The target is a PTS EIIA type-4 domain-containing protein.

Target sequence: MLGIVVCTHSNFAAGIHDALTMIAGPQDDFEVMGFQTGEDMLEYSERLKAIAQRFEDRKQPYVFVVDLFGATPFNASAAALSAFDTTVISGVNLPLLLELVLQREHAQDIPALLETAVQSAKDSIQLVKMREMFNTKG

Starting minibinder sequence: SSERLARIVVRLAEAVIRRARRVLRRIRRRGGRSRKARNKARAARFILDRALFFRGWAKAQSGHVNSRGFRRALRTLRRLMRLVRALE

A model of the two together, with the target as the first chain:
Amino acid sequence: MLGIVVCTHSNFAAGIHDALTMIAGPQDDFEVMGFQTGEDMLEYSERLKAIAQRFEDRKQPYVFVVDLFGATPFNASAAALSAFDTTVISGVNLPLLLELVLQREHAQDIPALLETAVQSAKDSIQLVKMREMFNTKG
Amino acid sequence: SSERLARIVVRLAEAVIRRARRVLRRIRRRGGRSRKARNKARAARFILDRALFFRGWAKAQSGHVNSRGFRRALRTLRRLMRLVRALE
């Protein structure tokens, strides 16, 4: 089963995990690691590497998911994962995580799963004008 | 046409509803006590409620021009279909 590690600024990872739990219930092989104000980036990266190493030791596929491309959670993840053959997804949202946790139960093609989840996440972001949403009486 | 899109939205929502209800019935027949079974039931109920919303919404929009709204609903319902199939 695909392991999932969510790395974000502050408590966002914990918050989005809580929202995911409301919909899909508690999840195994799902880790959250927020980067807190005042935290040392090298120490943060070492903790991320330790998580990745546990998946590597189990020979278990995994993916890191971060909030912003090129920001601290991404850069610390990239440094931690540089020696491993794995993937980082940026731009985390709830539809992305929902797709991953529900599909990973049956997935045989991990790269295809990740691409589908990214597309689902992108498609989930919609600009909706309320006057166009509820036009029931003209 | 917008009216055709509305009918497609309703039909897809009904397909998702049927599958979500089937998942829930299967879990009930099997006793449904494990954490995995409870998680599946929770996710299936979420999917069911969303599909019911879009079916009702699309029916309420029938006869109005709302092609953008119907296309957005179709994207969401296609995602819900993928998710409910993962629970089967």

All structures and binding outcomes here are computed predictions, not measurements.

Trial 1 makes A43->G and E88->M in the starting binder, the first reference, and the result is a predicted loss. In helix 2, A43 rests against target L102 and shares a backbone hydrogen bond with target I23, whereas glycine only grazes I23. Binder R42 also loses its hydrogen bond to target T21. Position 88 has no stable contact either way, so the likelier cause is glycine, which removes a methyl group and tends to loosen helices.

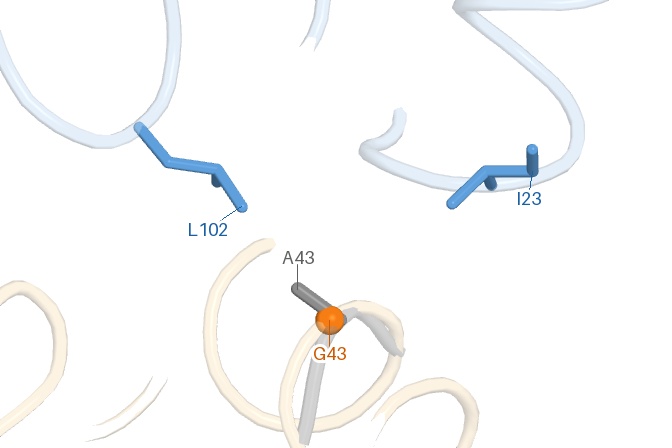
A43->G beside target I23 and L102, with the old side chain gray, the new one orange and target residues blue. Only one of the repeated predictions is pictured each time, with dashes for its possible hydrogen bonds; a bond that most other predictions lack is treated as absent in the text.

Trial 2 pairs R42->A with N66->Y and is expected to hurt badly. Binder R42 lies across target I23 and G25 and hydrogen-bonds to the backbone of T21, while the binder's loop residue N66 bonds to the backbone of target E132. The altered binder cannot be placed reliably, so there are no new contacts to read, and neither change can be singled out.

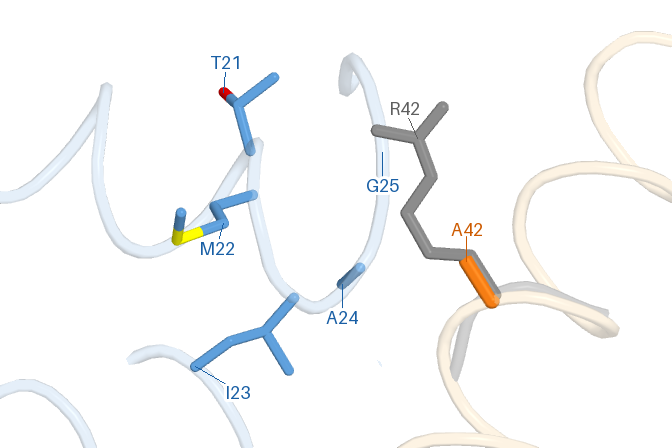
The site of R42->A, with target residues T21 through G25.

In trial 3, R35->L and L87->M give a predicted loss. Leucine at 35 in helix 2 still touches target P26 but cannot keep arginine's salt bridge to target D28. In helix 3, M87 settles against target L102, while binder L83 leaves target L98. Either site could be responsible, so the salt bridge is not shown to be essential.

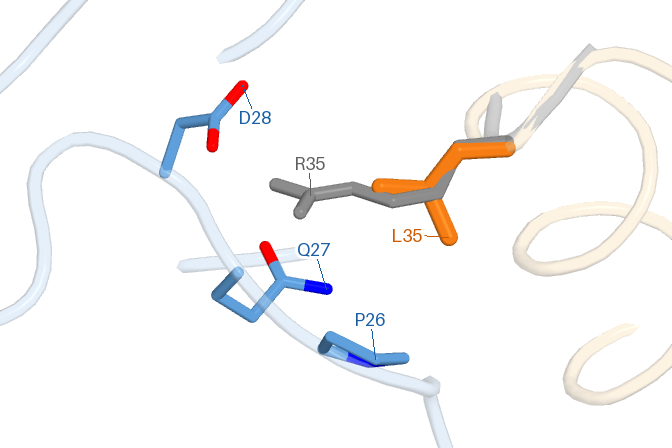
R35->L near target P26, Q27 and D28.

Trial 4 tries R35->Q and H64->R, leaving predicted binding about level and the reference in place. Glutamine keeps target P26 but gives up the D28 salt bridge. In the binder's loop, arginine only brushes target F134 and N135, where histidine bonds to the N135 backbone and touches T136 and K137. These contacts may be dispensable, or a new salt bridge from binder R68 to target E132 may compensate.

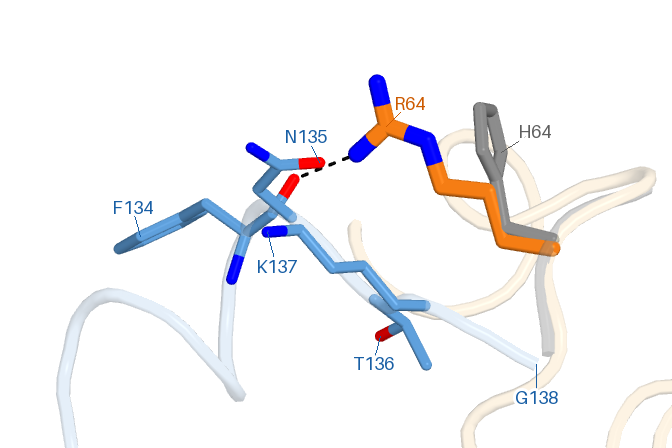
H64->R alongside target residues F134 through G138.

Trial 5 brings R72->M and R79->F to helix 3, for a predicted gain. R79 only skims the target, but phenylalanine sits against target P95, L98 and S120. Methionine at 72 keeps arginine's partners, target Q126 and V128. Covering a largely nonpolar patch with a ring plausibly explains the gain, though the changes are not tested separately. Both enter the reference.

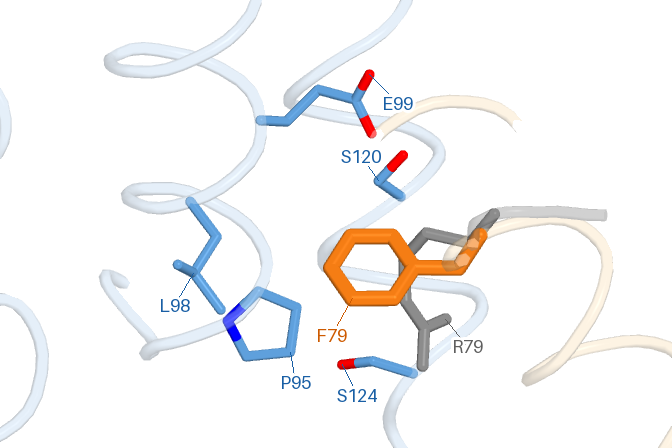
R79->F among target P95, L98, E99, S120 and S124.

In trial 6, R42->I with R68->L is expected to hurt. Isoleucine retains target I23 but loses G25 and the hydrogen bond to the T21 backbone. In helix 3, leucine gives up R68's salt bridge to target E132 and its bond to the backbone of target L127. Removing a positive charge near target K129 apparently does not repay the loss of these polar contacts.

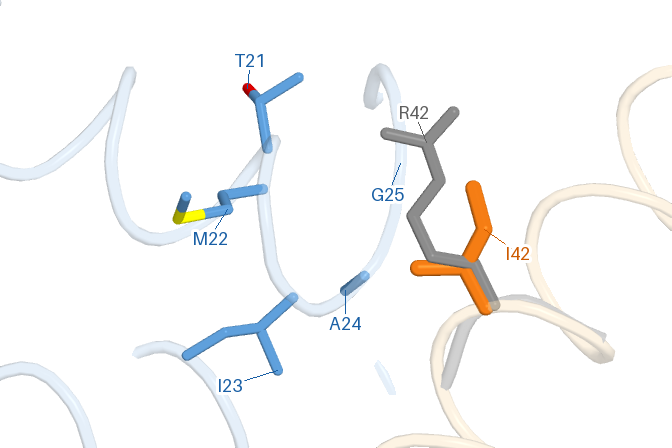
R42->I facing target residues T21 through G25.

Trial 7 combines A43->G with T76->K, and the predicted loss is large. Glycine again forfeits the backbone bond to target I23. In helix 3, lysine trades threonine's hydrogen bond to target Q126 for one to the backbone of target S124, and binder L83 slips off target L98. Two losses involving glycine cast suspicion on it, although the longer lysine may add its own cost.

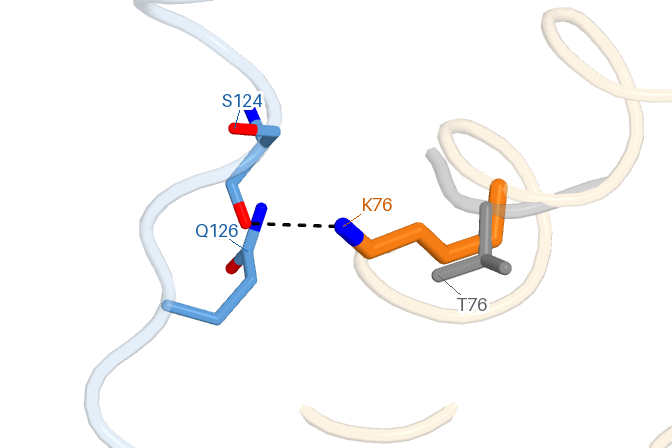
T76->K with target S124 and Q126.

With F46->Y and E88->S, trial 8 shows no appreciable predicted change, and neither is kept. Both rings at position 46 in helix 2 lean on target I23, and the added hydroxyl finds no target partner. At the binder's tip, serine loses only a faint contact with target H106.

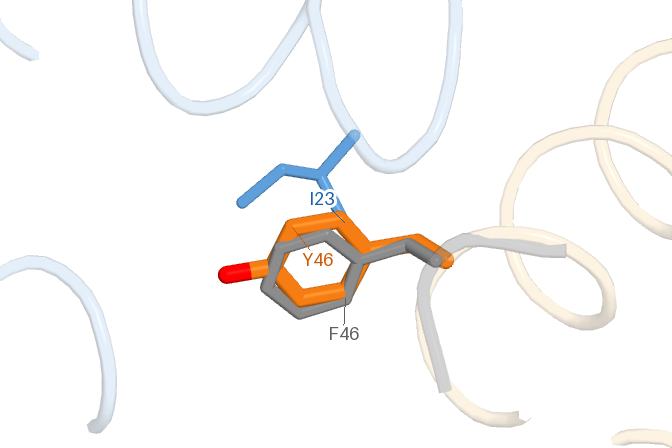
F46->Y next to target I23.

Trial 9 tests K36->R and E88->T, which are expected to make little difference, so the reference stands. Lysine and arginine at 36 in helix 2 both supply a positive charge for a salt bridge with target E105. Threonine at 88, like glutamate, hardly reaches target H106.

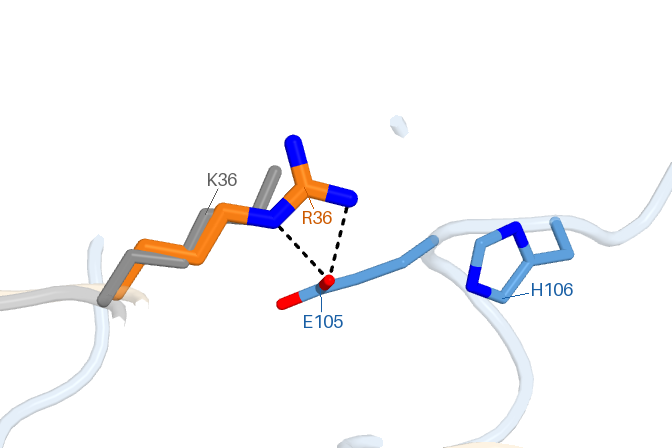
K36->R near target E105 and H106.

Trial 10 makes F79->L and R82->Q in helix 3, producing a predicted loss. The smaller leucine loses target L98 and only grazes P95 and S120. Glutamine preserves hydrogen bonds to target Q103 and S120, but replaces the salt bridge to target E99 with a hydrogen bond. Binder F53 also parts from target F134. Looser packing and lost charge pairing may both contribute.

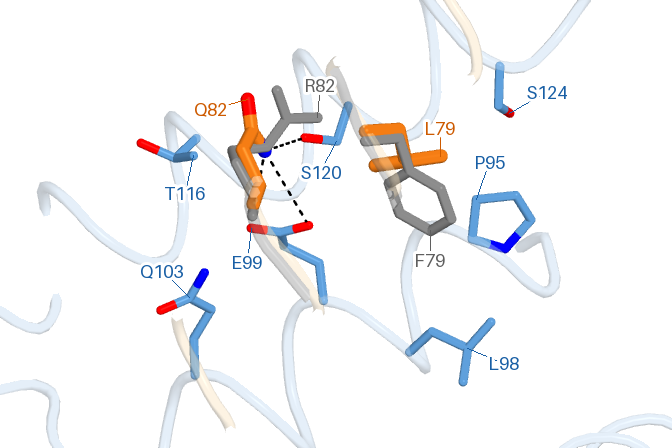
R82->Q and F79->L with target P95, L98, E99, Q103 and S120.

In trial 11, V65->S and G69->Y are expected to help, and both join the reference. Neither original residue holds a lasting target contact. From helix 3, tyrosine now lies against target V128, E132 and M133, hydrogen-bonding to E132 and the K129 backbone, while the loop serine makes only glancing contact. A ring with a polar tip suits this mixed surface, and probably outweighs binder M72 losing target V128 and binder T76 losing its bond to target Q126.

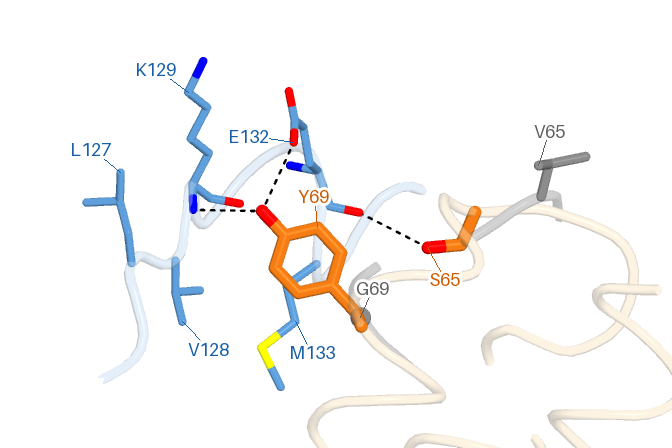
G69->Y and V65->S by target V128, K129, E132 and M133.

Trial 12 applies G56->S and H64->R, with a roughly neutral prediction, and neither is carried forward. Position 56 in helix 2 engages the target in neither form. Arginine at 64 sheds histidine's packing and hydrogen bonds along target N135, T136 and K137, again suggesting that this hold on the target's tail adds little.

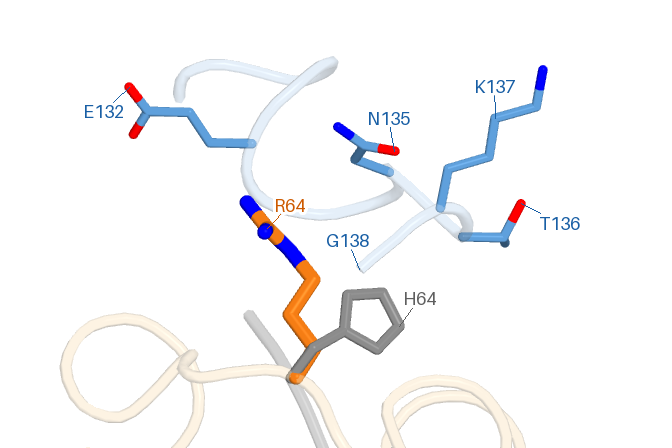
H64->R near target E132 and N135 through G138.

Q61->E and R75->S, in trial 13, leave predicted binding much the same and the reference unaltered. Glutamate in helix 2 keeps target F134 and adds packing and a backbone hydrogen bond at target N135. Meanwhile, serine in helix 3 largely withdraws from target D123, and binder H64 loses its bond to target K137. These effects may cancel, or each may be small.

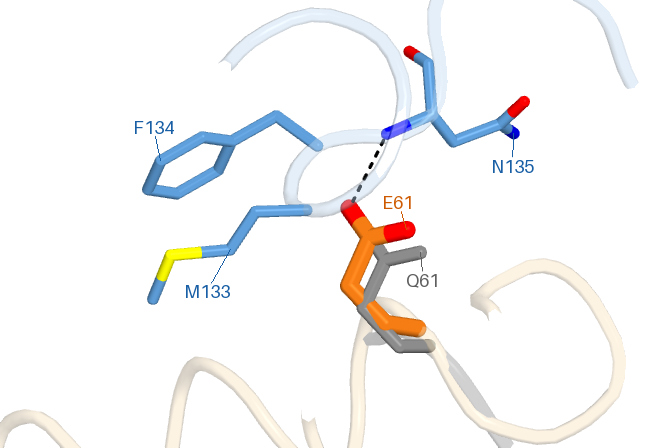
Q61->E beside target M133, F134 and N135.

Trial 14 introduces Q61->N and Y69->L, a pair expected to hurt. Leucine still meets target E132 and M133, but misses V128 and has no hydroxyl for the hydrogen bonds to K129 and E132. The shorter asparagine loosens contact with target F134. This fits the idea that position 69 needs more than nonpolar bulk, though position 61 may share the cost.

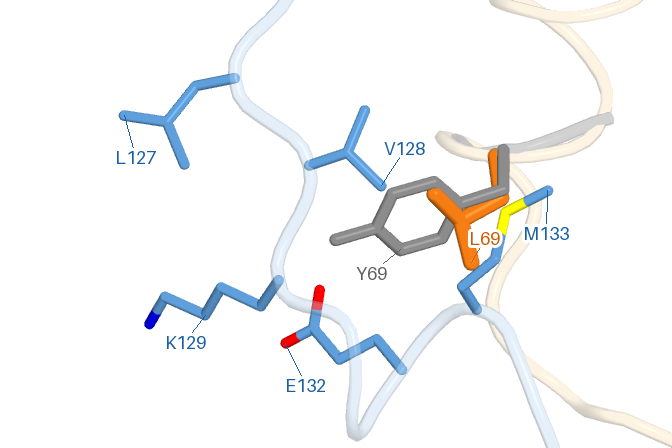
Y69->L with target V128, K129, E132 and M133.

Trial 15 makes N66->P and M72->Y, a predicted gain that becomes the reference. Methionine at this stage touches only target Q126; tyrosine also reaches V128 and hydrogen-bonds to the L127 backbone. Proline meets target E132, which N66 no longer holds, and binder S65 gains a bond to the backbone of target M133. The new ring, a stiffer loop, or both could account for the gain.

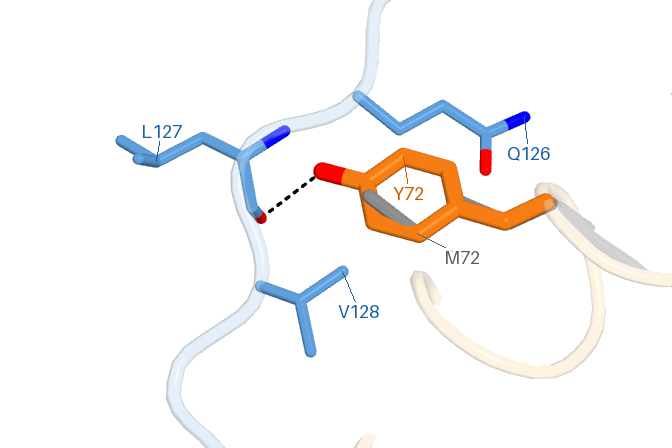
M72->Y alongside target Q126, L127 and V128.

In trial 16, Y72->W and L87->K bring a large predicted loss. Tryptophan contacts target Q126 and L127 but loses V128 and tyrosine's hydrogen bond. Lysine at 87 puts a charged side chain against nonpolar target L102. Binder R42 and L83 also lose their links to target T21 and L98, respectively, suggesting a wider shift in fit.

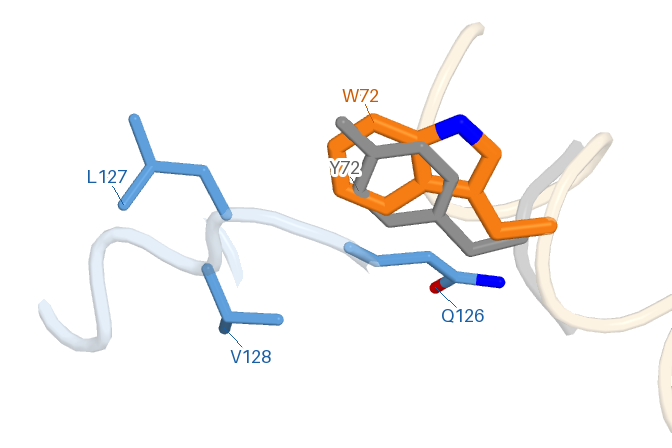
Y72->W beside target Q126, L127 and V128.

Trial 17 couples Y72->W with L87->Y and is expected to hurt. Tryptophan keeps only target Q126, and tyrosine at 87, like leucine, scarcely meets target L102. The same links from binder R42 and L83 disappear. Tryptophan is the shared suspect, while the steeper loss in trial 16 suggests that position 87 tolerates lysine less well than tyrosine.

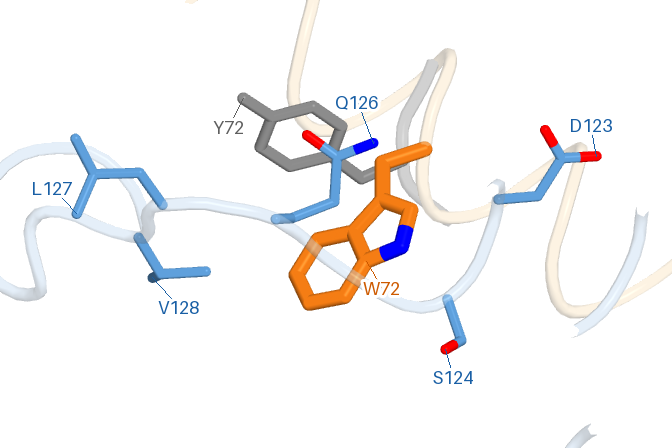
Y72->W with target D123, S124 and Q126 through V128.

The best design comes from trial 15 and carries V65->S, N66->P, G69->Y, R72->Y (by way of methionine) and R79->F. It shows a large predicted gain over the start, with a confidently modelled interface.

Final sequence: SSERLARIVVRLAEAVIRRARRVLRRIRRRGGRSRKARNKARAARFILDRALFFRGWAKAQSGHSPSRYFRYALRTLRFLMRLVRALE

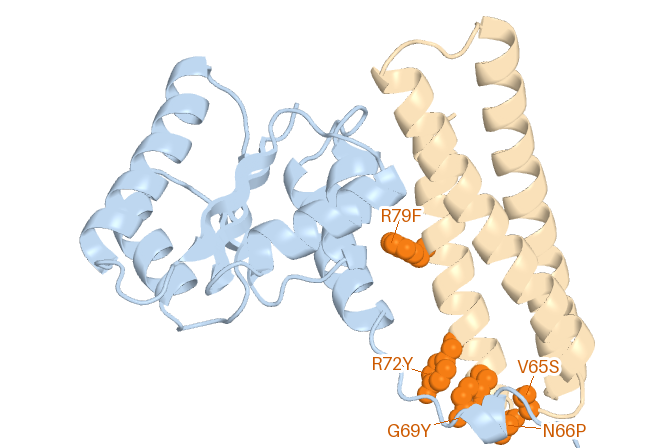
The whole final complex, with the target pale blue, the binder pale orange and side chains that differ from the start as orange spheres.

The predictions favor a binder that lays aromatic side chains along helix 3: phenylalanine at 79 for the nonpolar patch at target P95 and L98, and tyrosines at 69 and 72 to combine packing with hydrogen bonds along target Q126 to M133. Nearby, binder R82 offers a positive charge to target E99, and binder L83 covers target L98 and L102. On helix 2, the favored design keeps a long hydrogen-bond donor, R42, and a small helix former, A43, against target T21 to G25, with binder rings F53 and W57 on target M133 and F134. Serine and proline suit the binder's loop at 65 and 66, though each arrives together with a tyrosine.

Binder positions 36, 46, 64 and 88 appear more forgiving. Since every trial pairs two changes, the cautions are inferences: the predictions favor avoiding glycine at 43, shorter nonpolar residues at 42, leucine in place of the rings at 69 and 79, loss of charge at 82, tryptophan at 72, and lysine at 76 or 87.